Side-chain replacements in a minibinder against a KTSC domain-containing protein

Target, a KTSC domain-containing protein: MPSTVIRAIAYREAAAELEVLFTTGRRYIYHDVPPAVADAFRAARIKGPHFNRHIRGRYRYVECVQD

Starting minibinder: MKVLEILEKIPEEELEKSPYIYYEYGNNGKDFTLMIIFDPNDDYFYYVTLTDGNDFLDIFFEKKNFEKEKEIIAKLVERFLEKRQ

Folding the sequences together gives this model.
């Protein structure tokens, strides 16, 4: 079964950037994410399903490949 | 004060006894609060949160891996703070 376990989330309000680090080590920055969306993600009890329903595929993103 | 030093001050027995552990640290030049939270509904789930009220970083890890995870957690926190420059 694929694991969508999230290791960390970070949000920078001034930039509207939401960063998601997965337990696989893959790291993505989502752009133009409103604070309310980031707050809801932060408040979710189960991060993986919340990400898949409300974040994945809804915002432009880049994958971070270095420090 | 380095983040790793803060994490190393936490008594392991306090982590076992409390579902929520809260450490509030003034960060000279930045007003971040660092908190360590144990979720009682997930017996092996902890998270560390760092916030100044607008920006945040939340890190999730298994309780049994806390000693092993301290350096990784500290690296993530320091990277987050560094990017604010």
């Amino acid at each position: 079964m694929p694991s969508t376990v999230i290791r960390a989330i970070a949000y920078r309000e001034a930039a509207a950037e939401l960063e998601v680090l997965f337990t696989t080590g893959r790291r993505y920055i989502y752009h133009d994410v409103p604070p309310a969306v980031a707050d809801a993600f932060r408040a979710a009890r189960i991060k993986g399903p919340h990400f898949n329903r409300h974040i994945r595929g809804r915002y432009r993103y880049v994958e971070c490949v270095q420090d | 004060m380095k983040v790793l030093e803060i994490l190393e001050k936490i008594p392991e027995e306090e982590l076992e006894k409390s579902p929520y552990i809260y450490y509030e640290y003034g960060n000279n030049g930045k007003d971040f609060t660092l908190m360590i939270i144990f979720d009682p509904n997930d017996d092996y789930f902890y998270y560390v949160t760092l916030t100044d009220g607008n920006d945040f970083l939340d890190i999730f890890f298994e309780k049994k891996n806390f000693e092993k995870e301290k350096e990784i957690i500290a690296k993530l926190v320091e990277r987050f703070l560094e990017k604010r420059q």

The site centers on the target strand running from Arg7 to Arg12. Binder strand 4 pairs with it through backbone hydrogen bonds from Phe56, Asp58 and Phe60, while binder helix 3 reaches target Arg7, Ala10, Arg12 and Leu21. All structures and binding effects here are computed rather than measured. Each mutant is built on and compared with the template, the best design so far.

(1) Within the binder, Glu62Asp is predicted not to alter affinity for the target. Neither the longer nor the shorter acid makes a steady target contact from this loop, and the template is unchanged.

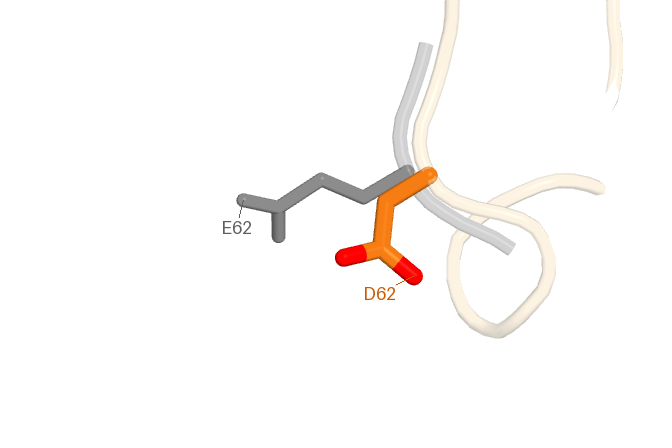
Glu62Asp, with no target residue close enough to draw; close-ups show old side chains in gray, new ones in orange and target residues in blue. The close-ups each come from a single predicted structure, whose polar contacts are dashed; the text goes by what most predictions agree on, which may be fewer bonds.

(2) Ile59Phe is expected to disfavor complex formation and is dropped. On strand 4, isoleucine only grazes target Arg7 and Ala8. The phenyl ring rests on Ala8, but binder Leu76 loses target Leu21, suggesting that the added bulk displaces helix 3.

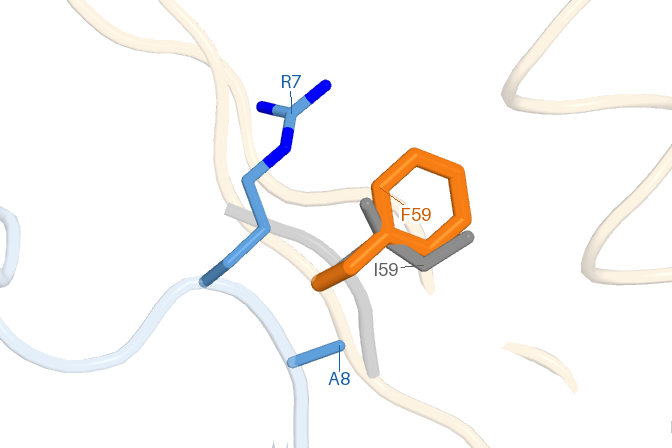
Ile59Phe with target Arg7 and Ala8.

(3) Against the template, Arg84Tyr wins on predicted binding and is carried forward. Both side chains merely brush target Arg12 from the end of helix 3, and binder Phe80 loses a backbone hydrogen bond to that arginine. Removing a positive charge near Arg12 may help, but the contacts show no gain.

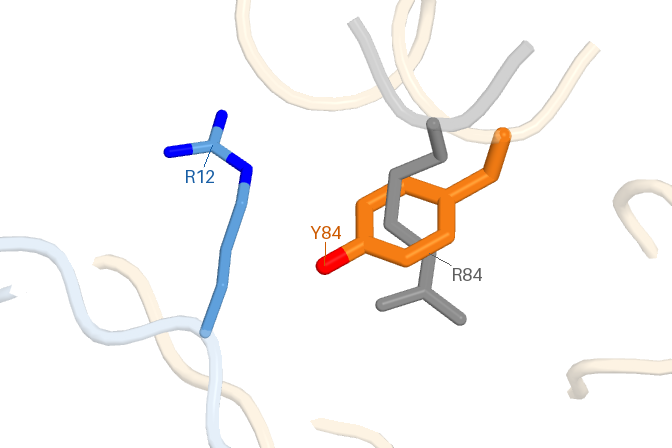
Arg84Tyr with target Arg12.

(4) Ile59Phe+Phe80Met sharply decreases predicted affinity and is discarded. Phe59 again meets target Ala8. Met80 also settles on Ala8, giving up the phenyl ring's contacts with target Ala10 and Arg12. Binder Glu69 loses its salt bridge to target Arg7, and binder Lys83 trades target Arg12 for a salt bridge with Glu19, so helix 3 seems to shift. Ile59Phe was already unfavorable alone, and the methionine's share is not isolated.

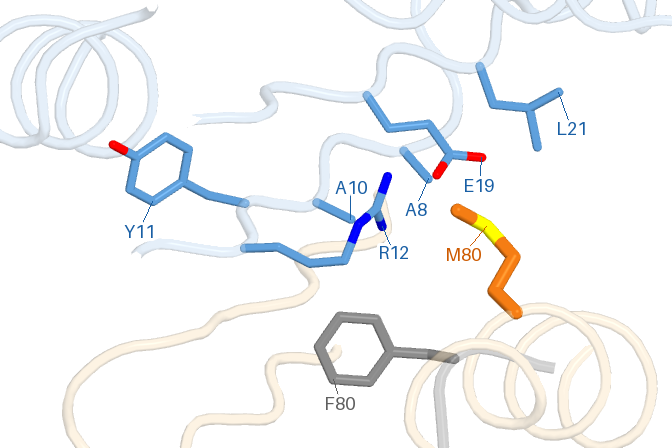
Phe80Met with target Ala8, Ala10, Arg12 and neighboring residues.

(5) Asp58Asn is expected to leave complex formation about the same, and Asp58 stays. The neutral amide keeps the backbone hydrogen bond to target Ile9 but loses the packing and salt bridge with target Arg42. That charge pair appears dispensable.

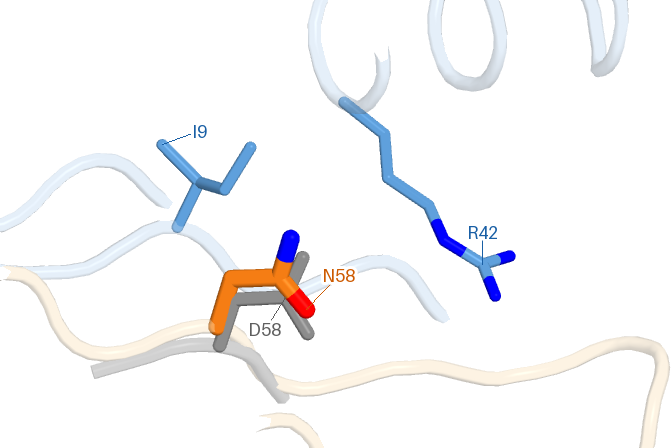
Asp58Asn with target Ile9 and Arg42.

(6) Phe45Asp outperforms the template in predicted binding and is adopted. Neither residue at this strand 3 position steadily touches the target, although binder Pro40 gains a backbone hydrogen bond to target Arg45. Added negative charge may suit the arginine-rich site, but no direct contact explains the gain.

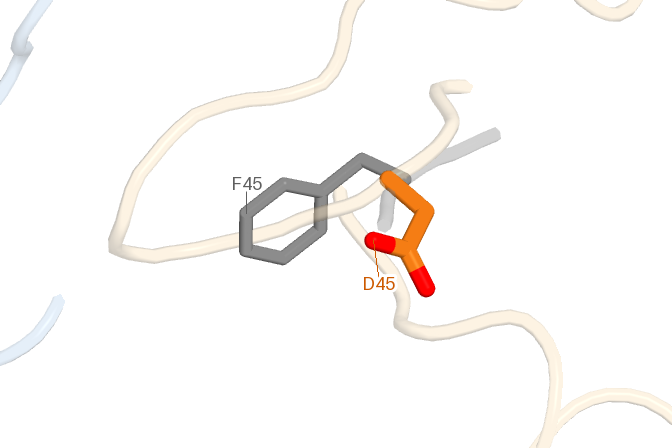
Phe45Asp, with no target residue close enough to draw.

(7) Within helix 3, Glu69Trp+Ile73Phe decreases predicted affinity and is not kept. Glu69 forms a salt bridge with target Arg7, which Ile73 lightly touches, whereas neither aromatic replacement holds a target contact. The lost charge pair and the extra bulk are both plausible causes.

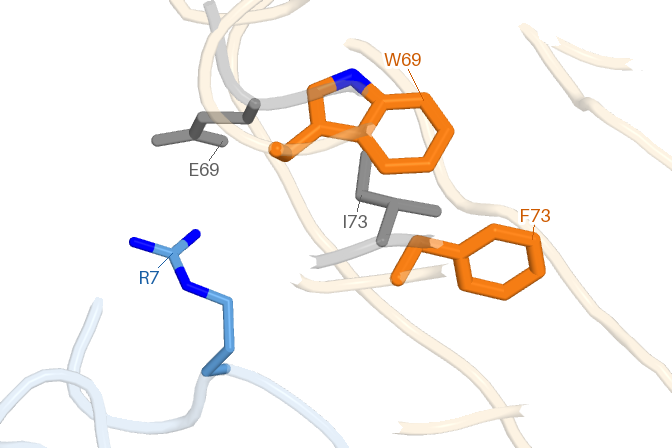
Glu69Trp+Ile73Phe with target Arg7.

(8) Asp58Gln has little modelled effect on complex formation, and the template stands. Glutamine keeps the backbone pairing with target Ile9 and exchanges the salt bridge for hydrogen bonds to the target's Arg42 backbone and Lys47. Nearby, binder Thr51 takes over from Thr49 in bonding to Arg42. As with asparagine, a neutral polar side chain appears sufficient.

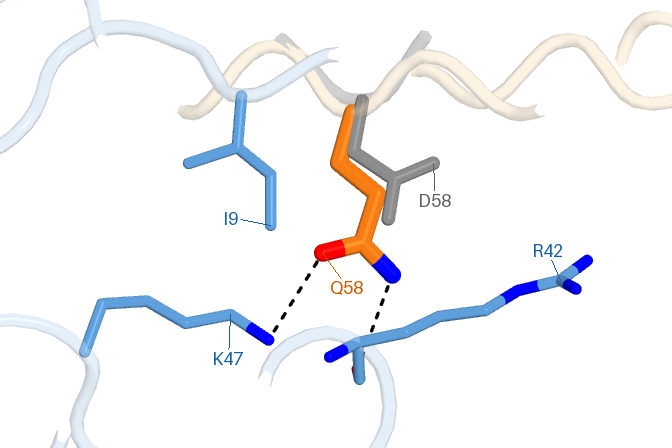
Asp58Gln with target Ile9, Arg42 and Lys47.

(9) Against the template, Asp43Val+Ile59Pro loses heavily on predicted binding and is discarded. Valine gives up a marginal loop contact with target Ile46, and binder Pro40 loses its bond to target Arg45. Pro59 grazes target Arg7 and Ala8 just as isoleucine does. Proline lacks a backbone NH and could distort the pairing strand, but the two replacements are not separated here.

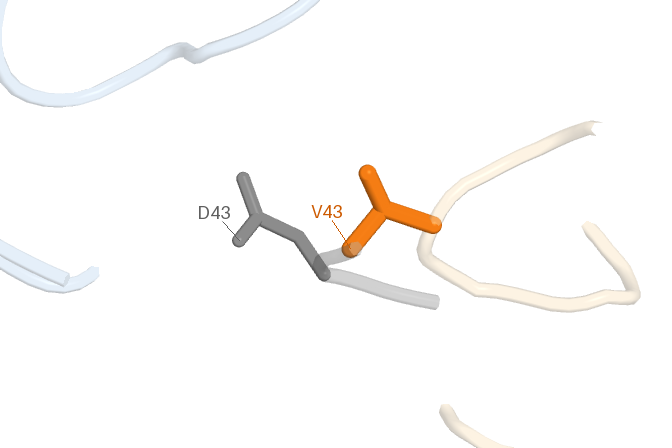
Asp43Val, with the old binder laid onto the new pose and no target residue close enough to draw.

(10) Asn54Ile leaves predicted affinity essentially unaltered and is not carried forward. Either side chain lies against target Glu13 from a binder loop, so a hydrophobic residue seems to offer no advantage beside this acid.

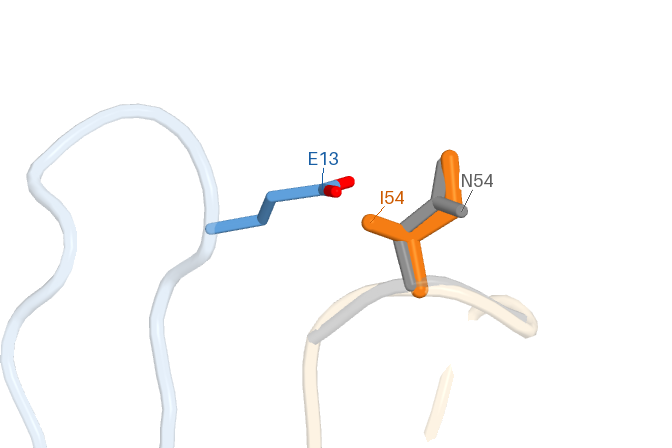
Asn54Ile with target Glu13.

(11) Asp43Gly is expected to make little difference to complex formation, and Asp43 remains. The slight contact with target Ile46 disappears, as does the bond from binder Pro40 to target Arg45. Both losses are thus tolerable, which points toward proline as the main problem in mutant 9, although valine is untested alone.

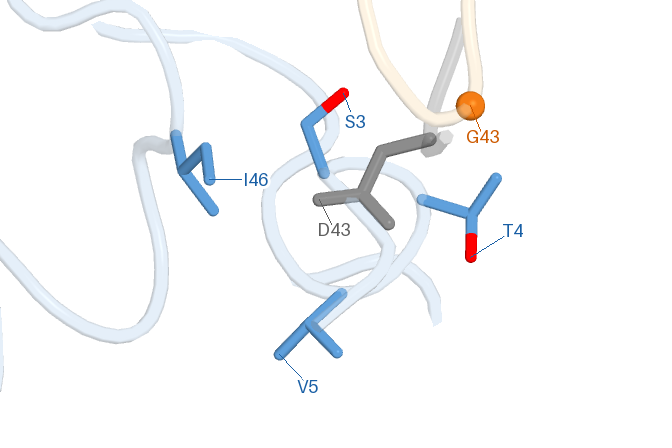
Asp43Gly with target Ser3, Thr4, Val5 and Ile46.

(12) Phe56Tyr roughly ties with the template on predicted binding and is not adopted. Phenylalanine packs against target Ile9, Tyr11, Ala38 and Arg42. Tyrosine keeps Tyr11 and Arg42 and hydrogen-bonds to the Ala38 backbone, but no longer packs on Ile9 or Ala38. The polar gain may offset the lost packing.

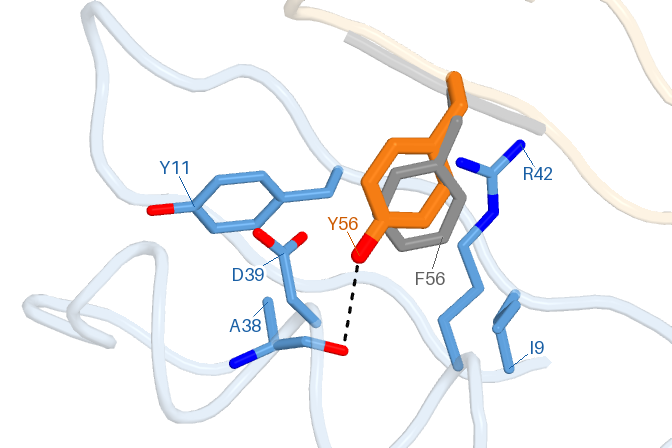
Phe56Tyr with target Ile9, Tyr11, Ala38, Asp39 and Arg42.

(13) Within strand 4, Leu57Asp greatly decreases predicted affinity and is dropped. Leucine covers target Ala10, whereas the mutant cannot be reliably placed on the target, so its contacts are unknown. A charge is probably costly on this nonpolar patch, and aspartate is also a poor strand former.

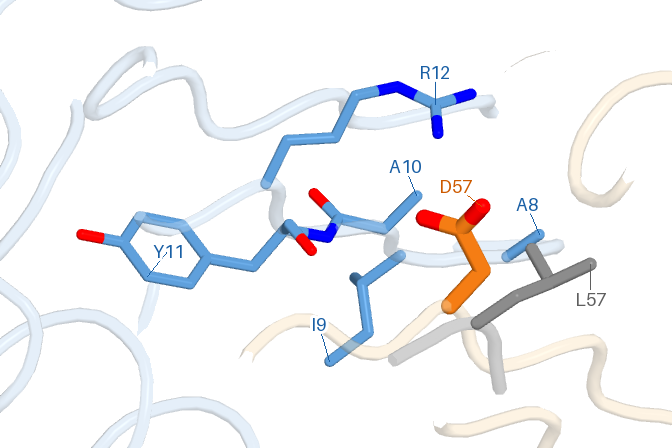
Leu57Asp laid onto the earlier design's pose, with target Ala8 through Arg12.

(14) Ile72Leu leaves modelled complex formation largely unaffected, and the template is retained. Both isomers only skim target Arg7 from helix 3, so the change in branching has little to act on.

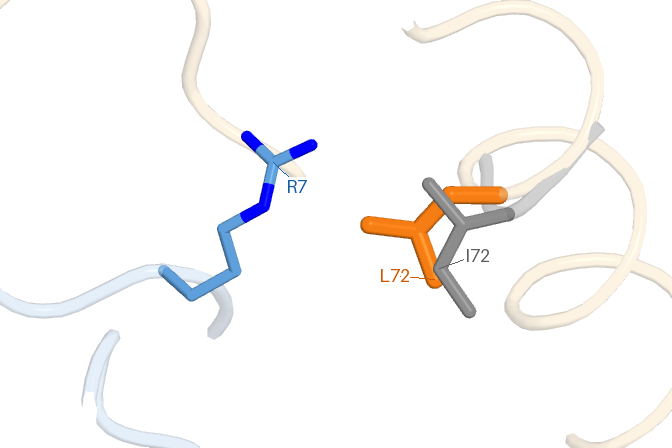
Ile72Leu with target Arg7.

(15) Phe60His+Phe80Leu falls far behind the template in predicted binding and is discarded. Phe60 packs against target Ile6, Arg7, Ala8, Ile9 and Lys47, while the smaller, more polar histidine keeps only the backbone hydrogen bonds to Arg7. Leu80 loses the hold of Phe80 on target Ala10 and Arg12, just brushing the latter. Strand pairing seems insufficient without this packing, though the loss cannot be divided between the two positions.

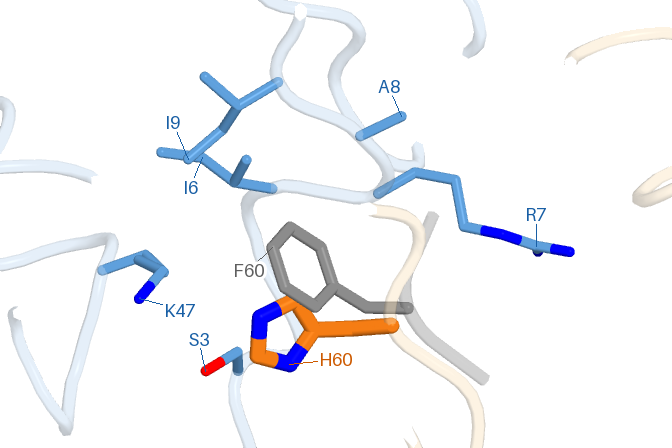
Phe60His with target Ile6, Arg7, Ala8, Ile9 and Lys47.

(16) Phe56Trp+Leu76Ile increases predicted affinity and becomes the template. The larger indole keeps the phenyl ring's packing and the backbone bond to target Tyr11, and adds target Ala10. Ile76 contacts target Leu21 as leucine does. Binder Ile59 now packs on target Ala8, and binder Lys83 no longer holds its charge close to target Arg12. Fuller nonpolar contact is a plausible cause, but neither replacement can be credited alone.

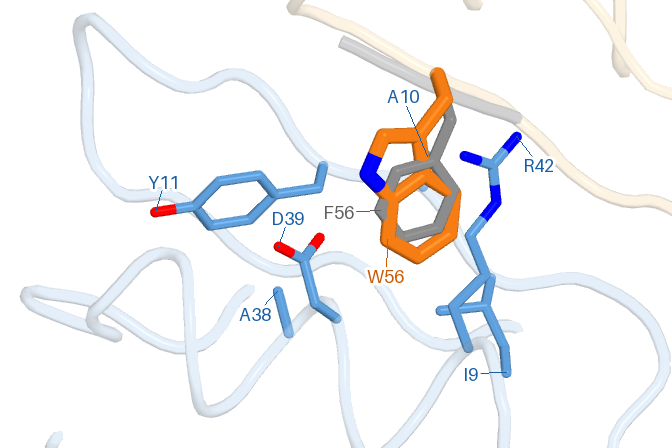
Phe56Trp with target Ile9, Ala10, Tyr11, Ala38, Asp39 and Arg42.

(17) Tyr44Glu+Tyr46Asp is expected to disfavor complex formation and is not kept. Loop residue Tyr44 barely reaches target Lys47, whereas Glu44 forms a salt bridge with target Arg45, as binder Asp43 now does too. Position 46 on strand 3 makes no steady contact in either form. The new contacts do not explain the decline; crowding acids at positions 43 to 46 may strain the binder's fold.

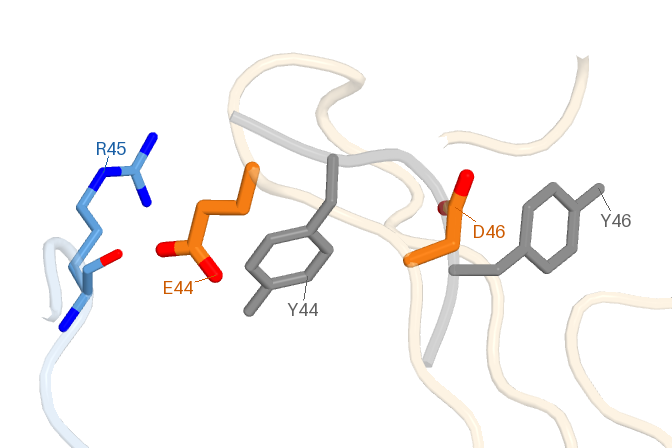
Tyr44Glu+Tyr46Asp with target Arg45, the old binder laid onto the new pose.

The best design is mutant 16, which carries Phe45Asp+Phe56Trp+Leu76Ile+Arg84Tyr. Its predicted binding is far better than that of the starting design, and its interface is modelled with confidence.

Final minibinder: MKVLEILEKIPEEELEKSPYIYYEYGNNGKDFTLMIIFDPNDDYDYYVTLTDGNDWLDIFFEKKNFEKEKEIIAKIVERFLEKYQ

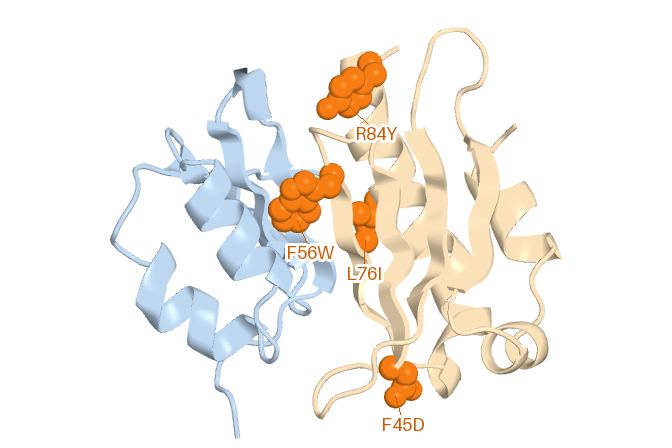
The final complex, with the target pale blue, the binder pale orange and side chains that differ from the start as orange spheres.

The predictions favor a binder strand that pairs with target Arg7, Ile9 and Tyr11 and covers the adjoining surface with hydrophobic side chains. That means an aromatic at binder position 56, leucine at 57 over target Ala10, isoleucine at 59 and phenylalanine at 60. Position 58 accepts aspartate or either amide. On helix 3, the favored set is Glu69 opposite target Arg7, an aliphatic residue at 76 against target Leu21, and Phe80 over target Ala10 and Arg12, although the evidence for 60, 69, 76 and 80 comes only from double mutants. Tyr84 and Asp45 are favored despite little or no direct contact.

The predictions argue against aspartate at 57, phenylalanine and probably proline at 59, and shrinking the rings at 60 and 80 together. They also disfavor trading both Tyr44 and Tyr46 for acids, even though this adds salt bridges to the target.